# Nanobody contacts on an acidic face of a CdiI immunity protein

The site on this target, a CdiI immunity protein domain-containing protein, posed a problem of mixed chemistry. Aromatic and aliphatic side chains lay among many carboxylates, so a binder had to cover nonpolar surface without stranding charges away from water. The structures and outcomes described here were predicted by a structural model and, though plausible, have not been checked by experiment.

Target sequence: MGFEGAVWRLMRQEELLGEIVIDEADFPWLNGRFVPTPTFSEVKPWFDASLALMEAEEYEQFDHAYERIADTLSLVAPSGPVAEFLLHISDDRAWFRWSDEPFGDG

Starting nanobody sequence: QVQLVESGGGVVQPGRSLRLSCAASGFIAGFVVMGWYRQAPGKQRELVARILSYGNKTNYADSVKGRFTISRDNSKNTMYLQMNSLKPEDTAVYYCAATDSFRYISALKYWGQGTQVTVSS

Computed backbone of the complex, before any changes:
């Protein structure tokens, strides 16, 4: 699948927070350059906190920190919004995985 | 339906090694977190080792650090636990577990049926 060069968008409702230009796939992860808008500064601390907790292996705290991102923001593929995503952003890089279907209770 | 099947358990003398395998019927690259837990008779189930899909970051219980190594091989769709310098205290049923959920990665969704490890002379 040719994901390279695709532009994914990070949105808060109708407001663009940044674009991810895909330059590497390590499936199921996509990697790209993150190009923020000025508004991204409002949510950058959420991404900094969640990544730090993931790297510190504090997974219960990660779950709480990531709820804000998951509940508030949308990740939009060229084909449209995805149902679920796990997205990390640091500096000029973003890496994520996604599902086109919502996760069930199971 | 995702299924996890452990193998490699057995009876060994103290100081010996075993390697456990966890074969998945699903796609293990799809799991965000995989891990090994163990339960000895009369005790609560406890985390032994955990590995994240991202970066293959690992986490170990203090009681096994330096002796056990978790790993995974996506090409074989299998997770491993290398257990060196086994002690009688390591005697337990060992379970592999995993989740593919992005929002609640601390709560493992899928569990194997377990494999017995017995360390005795």
């Amino acid at each position: 699948m040719g994901f390279e060069g695709a532009v994914w968008r990070l949105m808060r409702q109708e407001e663009l927070l940044g674009e991810i230009v895909i330059d590497e796939a390590d499936f199921p992860w996509l990697n790209g350059r993150f190009v923020p808008t000025p508004t991204f500064s409002e949510v950058k601390p959420w991404f900094d906190a969640s990544l730090a907790l993931m790297e510190a292996e504090e997974y219960e705290q990660f779950d709480h920190a990531y709820e804000r991102i998951a509940d508030t923001l949308s990740l939009v593929a060229p084909s449209g919004p995805v149902a679920e995503f796990l997205l990390h952003i640091s500096d000029d890089r973003a890496w994520f995985r996604w599902s086109d279907e919502p996760f069930g209770d199971g | 339906q995702v299924q996890l099947v452990e193998s490699g358990g057995g009876v060994v003398q103290p100081g010996r090694s075993l390697r456990l395998s966890c074969a998945a019927s699903g796609f293990i690259a799809g799991f965000v977190v995989m891990g090994w837990y163990r339960q000895a008779p009369g005790k609560q189930r406890e985390l032994v080792a955990r590995i994240l899909s991202y970066g293959n970051k690992t986490n170990y219980a203090d009681s096994v650090k330096g002796r056990f190594t978790i790993s995974r091989d996506n090409s074989k769709n299998t997770m491993y636990l290398q257990m060196n310098s086994l002690k009688p205290e390591d005697t337990a049923v060992y379970y592999c577990a995993a989740t593919d959920s992005f929002r609640y990665i601390s709560a493992l969704k899928y569990w194997g049926q377990g494999t017995q490890v017995t360390v005795s002379s």

Residues are numbered sequentially along each chain, not by an antibody scheme. Replaced residues always belong to the binder, and the partners they touched to the target. Each mutant was compared with its parent, the best design up to that point.

## The helical patch and the strand face

The first mutant had methionine in place of Ala29 and arginine in place of Ile105. Ala29 had grazed target Pro28 and Arg97, while Ile105 had rested on Tyr59 and Phe62 and made a backbone hydrogen bond to Asp63. The pair was predicted to be harmful. No reliable binding position emerged, possibly because a charged group suited the aromatic patch poorly.

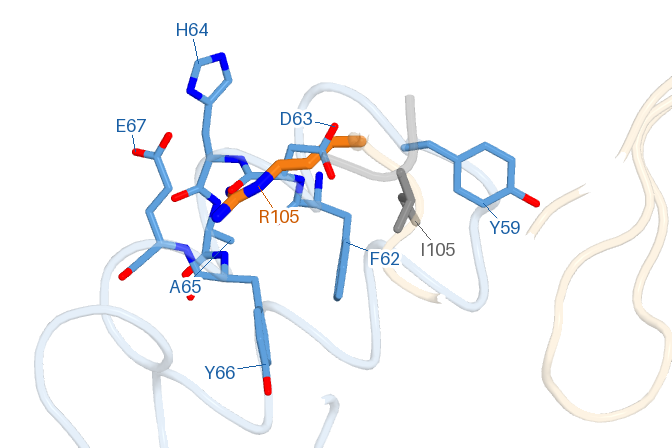
Arginine (orange) in place of Ile105 (gray), laid onto the parent's pose, with target residues including Tyr59, Phe62 and Asp63 in blue. Dashes in these pictures mark polar contacts in a single prediction; a bond that most other predictions lack is treated as absent in the text.

Valine in place of the same Ile105 came with phenylalanine in place of Tyr54, which had lain against target Trp29 and Trp95. The prediction was harmful, and the complex could not be modelled with confidence. Only a methylene and a hydroxyl had been removed, suggesting that at least one site needed a close fit.

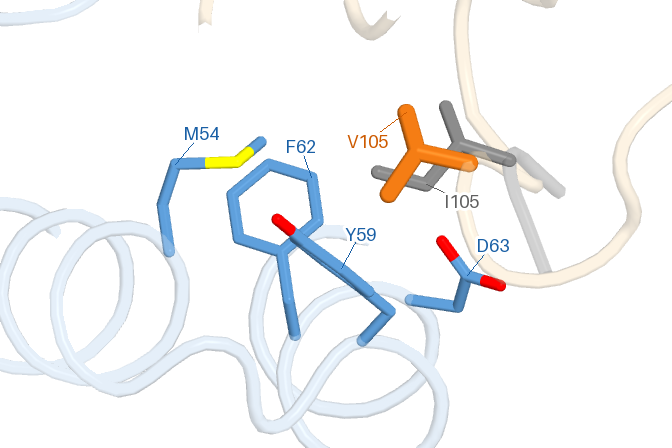
Valine in place of Ile105, beside target Met54, Tyr59, Phe62 and Asp63.

Leucine in place of Tyr54, the tryptophans' partner, was paired with isoleucine in place of Ser106. The serine had touched target Tyr59 and Glu60 and bonded to Asp63 through both backbone and side chain. These replacements were predicted to be harmful. The binder's placement became uncertain, perhaps for want of the aromatic ring or the serine hydroxyl.

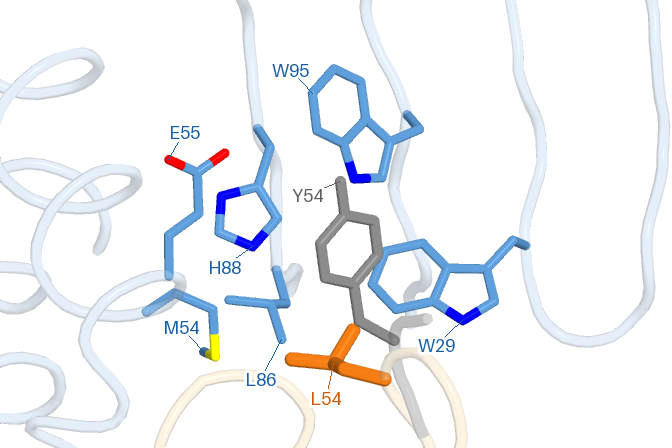
Leucine in place of Tyr54, near target Trp29 and Trp95.

Phenylalanine in place of Tyr54 returned alongside isoleucine in place of Phe102, whose ring had covered target Glu84, Phe85, Leu86, Arg97, Trp98 and Phe103. This too was predicted to be harmful, and it gave no dependable structure. Isoleucine, which branches close to the backbone, may have fitted the strand face badly, though the missing tyrosine hydroxyl could also have mattered.

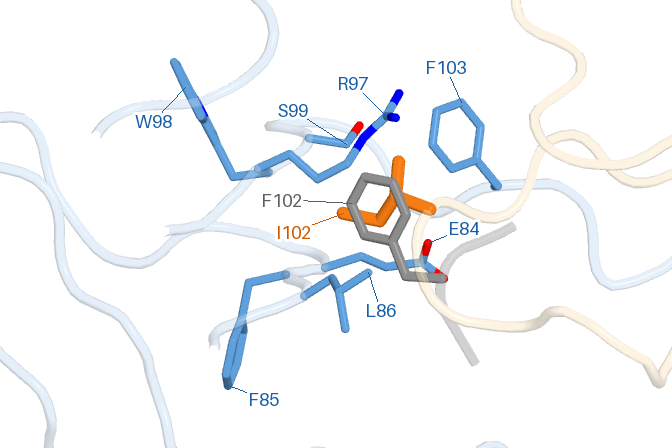
Isoleucine in place of Phe102, among target Phe85, Leu86, Arg97 and Trp98.

## CDR2 and CDR3 along the acidic helices

The next mutant carried threonine in place of Ser53, which had hydrogen-bonded to target Trp29, and lysine in place of Tyr104, which had brushed Asp63 and Glu67. Predicted to be helpful, both were carried forward. Thr53 lost the hydrogen bond, but Lys104 touched target Gly106 and bonded to its backbone, and the backbone of binder Phe31 gained a bond to Arg97. Added positive charge probably suited this acidic surface, although neither replacement was tested alone.

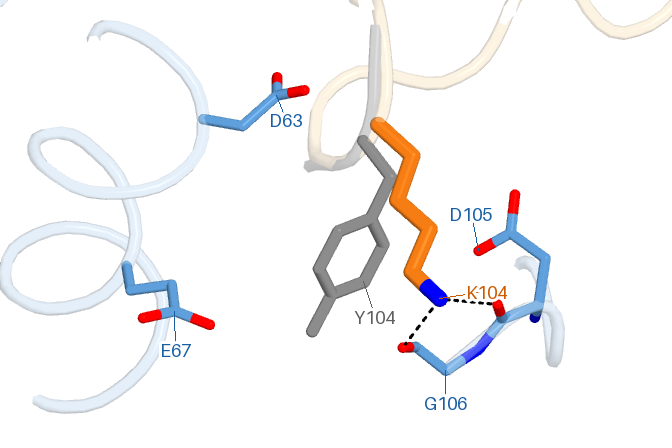
Lysine in place of Tyr104, with target Asp63, Glu67, Asp105 and Gly106.

Methionine in place of Arg50 and asparagine in place of Ile105 altered two residues that leaned on target Tyr59. In this parent, Ile105 also met Met54 and Phe62. The combination was predicted to be very harmful. With no trustworthy pose to inspect, one plausible cause was a polar amide facing a nonpolar patch, and another was the lost positive charge.

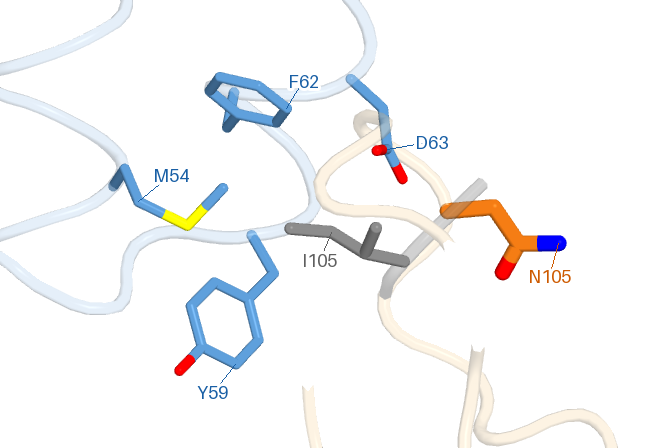
Asparagine in place of Ile105, laid onto the parent's pose beside target Met54, Tyr59 and Phe62.

Histidine went in place of Arg103, which had formed salt bridges with target Asp71 and Glu84, and leucine in place of Lys104, the partner of Gly106. A strongly harmful effect was predicted, and no clear binding position remained. Removing neighbouring positive charges probably left CDR3 poorly matched to the carboxylates.

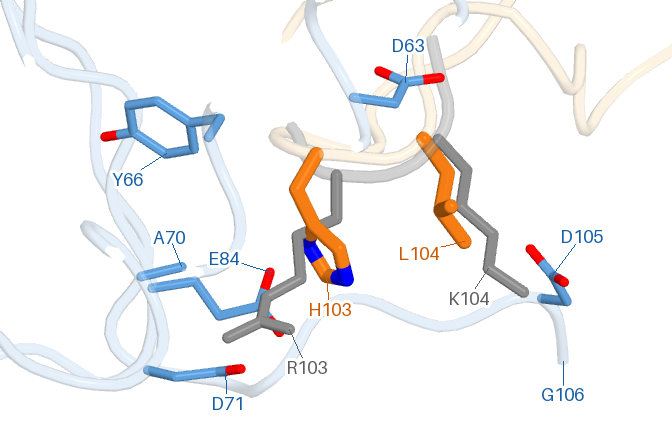
Histidine in place of Arg103 and leucine in place of Lys104, near target Asp71, Glu84 and Gly106.

In CDR2, glutamate in place of Lys57 accompanied isoleucine in place of Asn59. The lysine had skimmed target Glu55 and Glu57, and the asparagine had hydrogen-bonded to the latter. The mutant was predicted to be harmful. Isoleucine still touched target Glu57 but could not bond to it, and the new glutamate sat close enough to that carboxylate to suggest repulsion.

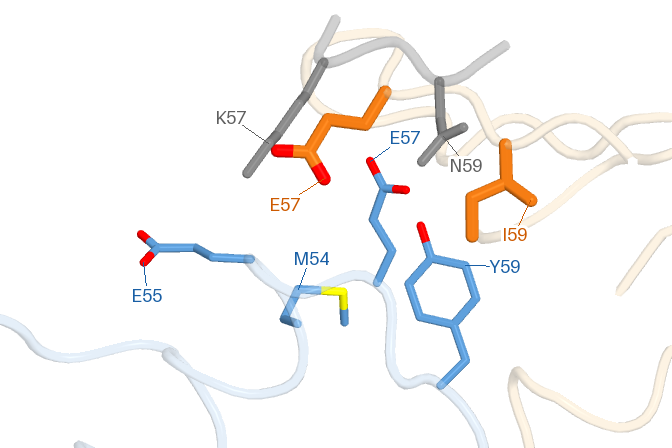
Isoleucine in place of Asn59 and glutamate in place of Lys57, by target Glu55 and Glu57.

## CDR3 between strands and helices, and the CDR2 flank

Leucine in place of Phe102, which lay on the strand face around target Leu86 and Trp98, came with lysine in place of Ala107, which had no lasting contact. The pair was predicted to be helpful and entered the parent. Leu102 kept all the ring's partners except target Phe103, and Lys107 lightly touched Asp63. Binder Lys104 now lay against Asp63 and formed a salt bridge with Glu67. The gain may have come from leucine's fit, better charge pairing, or both.

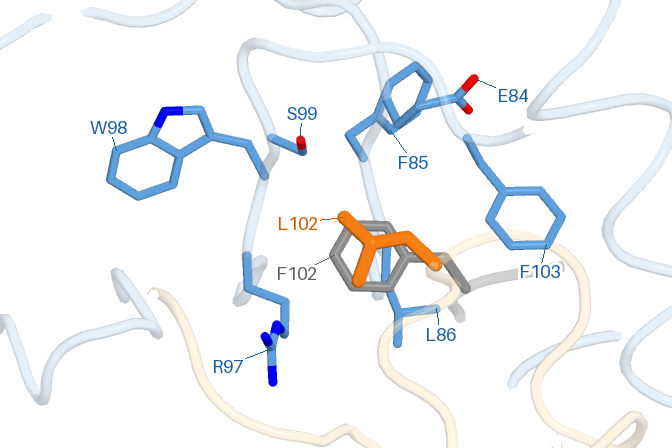
Leucine in place of Phe102, with target Phe85, Leu86, Trp98 and Phe103.

Valine was put in place of Lys57, which in this parent touched target Glu57 and bonded to the backbone of Glu55. With it came proline in place of Ile105, on the patch of Met54, Tyr59 and Phe62. The predicted effect was very harmful, with no well-defined complex. Proline lacks an amide hydrogen and constrains a loop, so it may have disrupted the backbone bond to target Asp63.

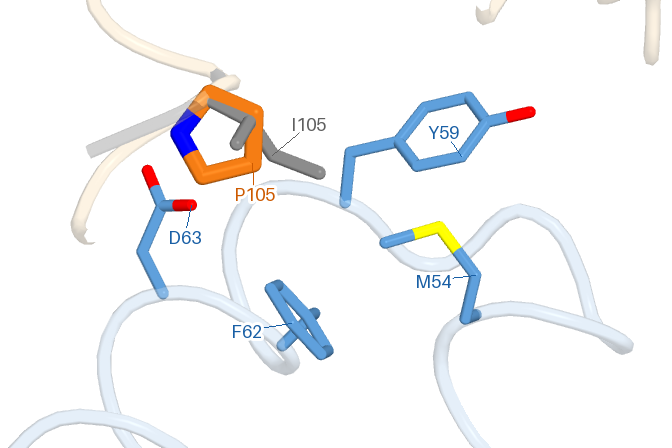
Proline in place of Ile105, next to target Tyr59, Phe62 and Asp63.

Another mutant had asparagine in place of that same Lys57 and methionine in place of Leu102 on the strand face. It was predicted to be harmful. Asn57 made no steady contact, whereas Met102 retained leucine's partners and added target Ser99. The lost lysine contacts or methionine's greater flexibility may have outweighed the extra reach.

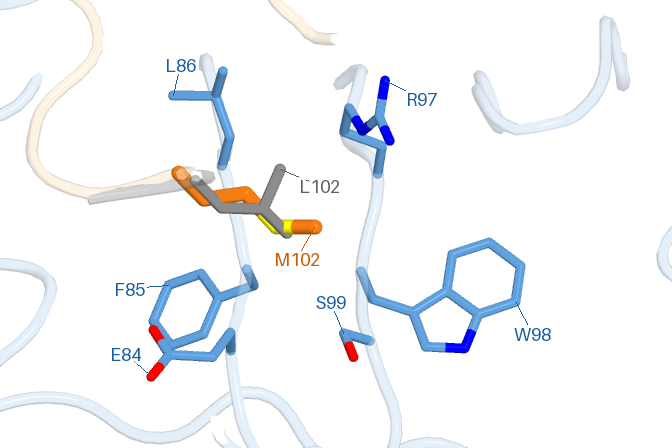
Methionine in place of Leu102, among target Leu86, Trp98 and Ser99.

Glutamate in place of Thr58, which had scarcely reached target Glu57, was combined with lysine in place of Arg103, which had rested on Ala70 and bridged Asp71 and Glu84. The prediction was again harmful. Lys103 held only the Glu84 salt bridge, although binder Val33 gained contact with Tyr59. Arginine's broad guanidinium group probably spanned the carboxylates better, and the added acid may also have been unfavorable.

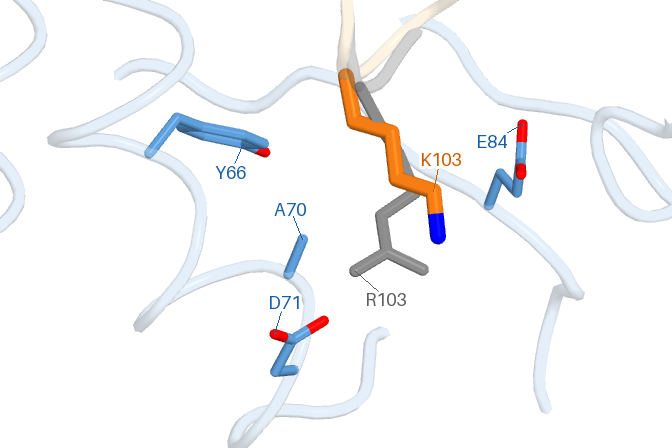
Lysine in place of Arg103, with target Ala70, Asp71 and Glu84.

Asparagine in place of Thr53, a marginal neighbour of target Arg97, joined phenylalanine in place of Tyr54, against Trp29 and Trp95. Together they were predicted to be harmful. Phe54 still met both tryptophans and Asn53 made only glancing contacts, but binder Phe31 lost its bond to Arg97 and Lys104 its packing against Asp63. The loops may have shifted, though the local contacts did not explain why.

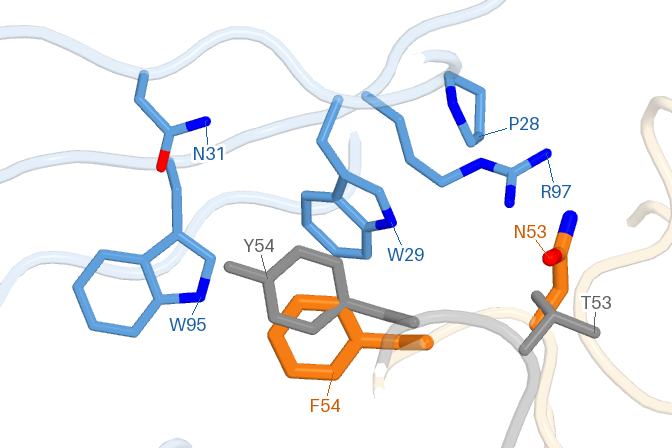
Phenylalanine in place of Tyr54 and asparagine in place of Thr53, near target Trp29, Trp95 and Arg97.

## CDR1 and the surroundings of target Tyr59

Tyrosine went in place of Gly30, whose backbone had bonded to target Arg97, and phenylalanine in place of Ser106, the partner of Tyr59, Glu60 and Asp63. This mutant was predicted to be helpful and became the parent. Tyr30 kept the backbone bond and reached target Phe27. Phe106 gave up the side-chain bond to Asp63 but spread over Met54, Tyr59 and Phe62, while binder Ile105 lost Met54 and Tyr59. Binder Asn59 also gained a bond to target Tyr59. Either new ring could have helped by burying nonpolar surface.

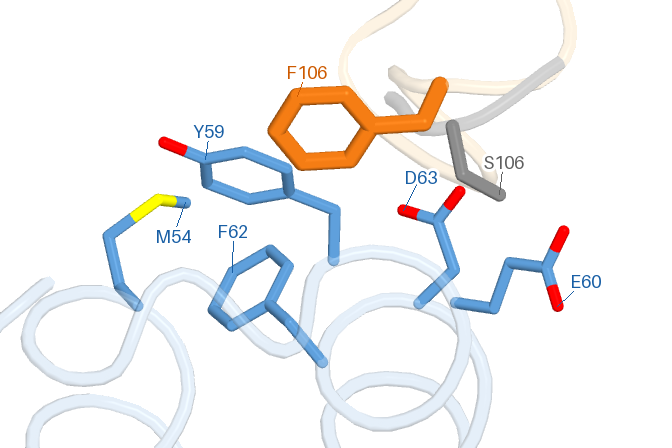
Phenylalanine in place of Ser106, beside target Met54, Tyr59, Phe62 and Asp63.

Leucine in place of Val33, which had no steady partner, came with serine back in place of Phe106 on the helical patch. The predicted effect was helpful, and both were kept. Leu33 settled on target Tyr59, and Ser106 recovered its side-chain bond to Asp63. Binder Arg50 gained a salt bridge to Glu60 and a bond to the Glu57 backbone, while binder Val32 left Arg97 and Asn59 left Tyr59. Covering Tyr59 from CDR1 perhaps supplied packing while leaving room for polar contacts.

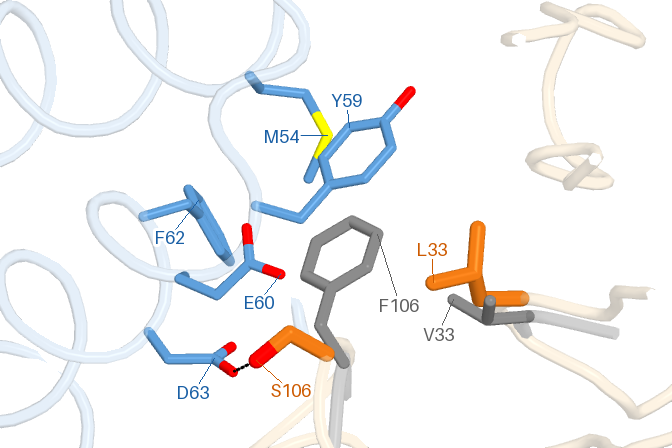
Serine in place of Phe106 and leucine in place of Val33, around target Tyr59, Glu60 and Asp63.

## The nonpolar contacts and their charged rim

Lysine in place of Leu102 and valine in place of Ile105 changed the residues lying on the strand face and the helical patch. They were predicted to be very harmful. Lys102 brought its charge close to target Arg97, Val105 fell short of Met54, and binder Arg50 lost its bond to Glu57. Repulsion and thinner packing probably both contributed.

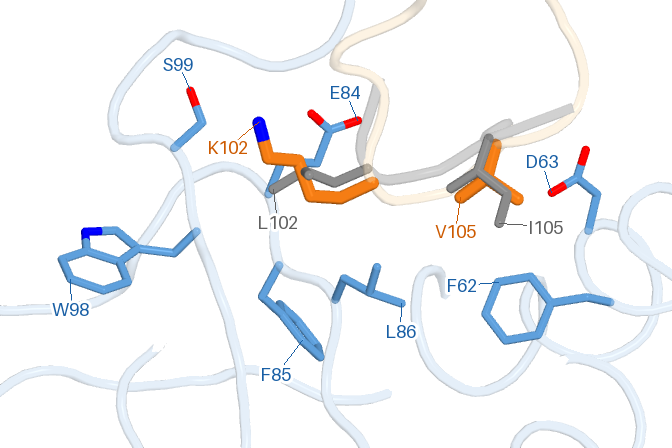
Lysine in place of Leu102 and valine in place of Ile105, with target Phe62, Asp63, Leu86 and Trp98.

Glycine was put in place of Arg50, which had engaged target Glu57, Tyr59 and Glu60, and asparagine in place of Leu52, which had covered Met54 and Tyr59. The outcome was predicted to be severely harmful. The binder could not be placed reliably, likely because it had lost both a salt bridge and nonpolar cover for Tyr59.

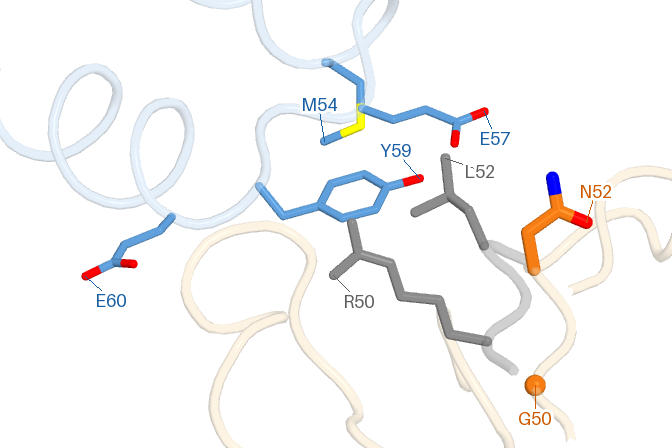
Glycine in place of Arg50 and asparagine in place of Leu52, by target Met54, Glu57, Tyr59 and Glu60.

Proline in place of Lys57, now only loosely touching target Glu55, Glu57 and Tyr59, accompanied lysine in place of Ser106, which had bonded to Asp63. This pair was predicted to be very harmful and yielded no convincing pose. Proline may have distorted CDR2, or lysine may have fitted poorly against the helix despite the nearby acids.

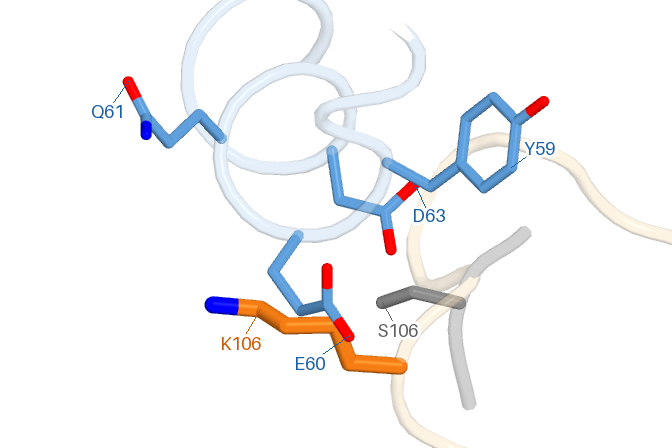
Lysine in place of Ser106, laid onto the parent's pose near target Tyr59, Glu60 and Asp63.

Glutamine in place of Phe31, which had just grazed target Arg97, was tried with phenylalanine in place of Lys57 at the acidic rim. A strongly harmful result was predicted. Gln31 bonded through its backbone to Arg97 and Phe57 lay on Glu55, but binder Arg50 lost its bond to Glu57 and Lys104 its contact with Asp63. These exchanges did not clearly account for so large an effect, though the lost positive charge may have contributed.

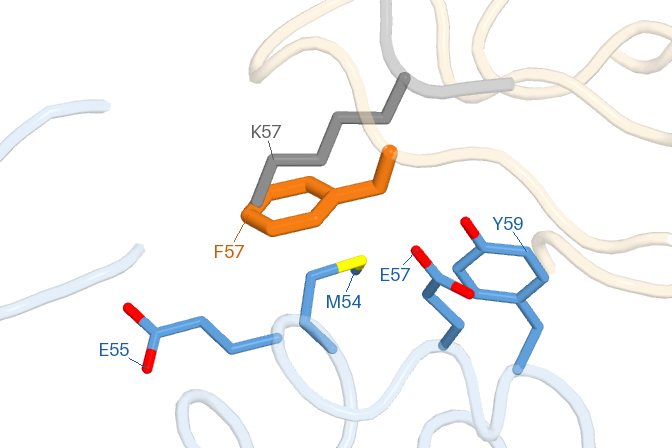
Phenylalanine in place of Lys57, near target Glu55, Glu57 and Tyr59.

## The interface as a whole

The best design was the mutant that introduced Leu33 and restored Ser106. It differed from the start by Tyr30, Leu33, Thr53, Leu102, Lys104 and Lys107. It was predicted to be far better than the start, and its interface was modelled with confidence.

Final sequence: QVQLVESGGGVVQPGRSLRLSCAASGFIAYFVLMGWYRQAPGKQRELVARILTYGNKTNYADSVKGRFTISRDNSKNTMYLQMNSLKPEDTAVYYCAATDSLRKISKLKYWGQGTQVTVSS

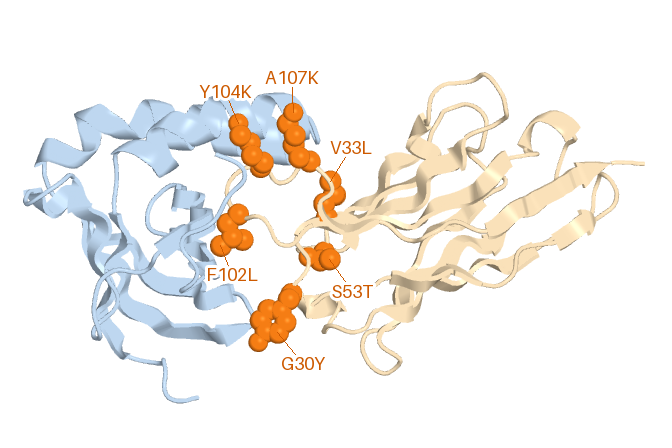
The whole final complex, with the target in pale blue, the binder in pale orange and side chains that differ from the start as orange spheres.

The predictions favored nonpolar side chains on two target surfaces. Binder Leu33, Leu52 and Ile105 together covered the helical patch of Met54, Tyr59 and Phe62. On and beside the strands, binder Leu102 lay against Leu86 and Trp98, Tyr54 against Trp29 and Trp95, and Tyr30 against Phe27.

Around these, they favored positive charges and hydrogen-bond donors facing the target's acids: Arg50 for Glu60, Arg103 for Asp71, Lys104 for Glu67, Asn59 for Glu57 and Ser106 for Asp63. Position 106 also accommodated phenylalanine, whereas every mutant that gave up Lys57 fared worse despite its often light contacts.

Because replacements came in pairs, these preferences remained inferences. On balance, the predictions argued against shorter, polar or proline residues at binder position 105, a positive charge at 102, loss of the tyrosine at 54 or the arginines at 50 and 103, and new acids in CDR2 near target Glu57.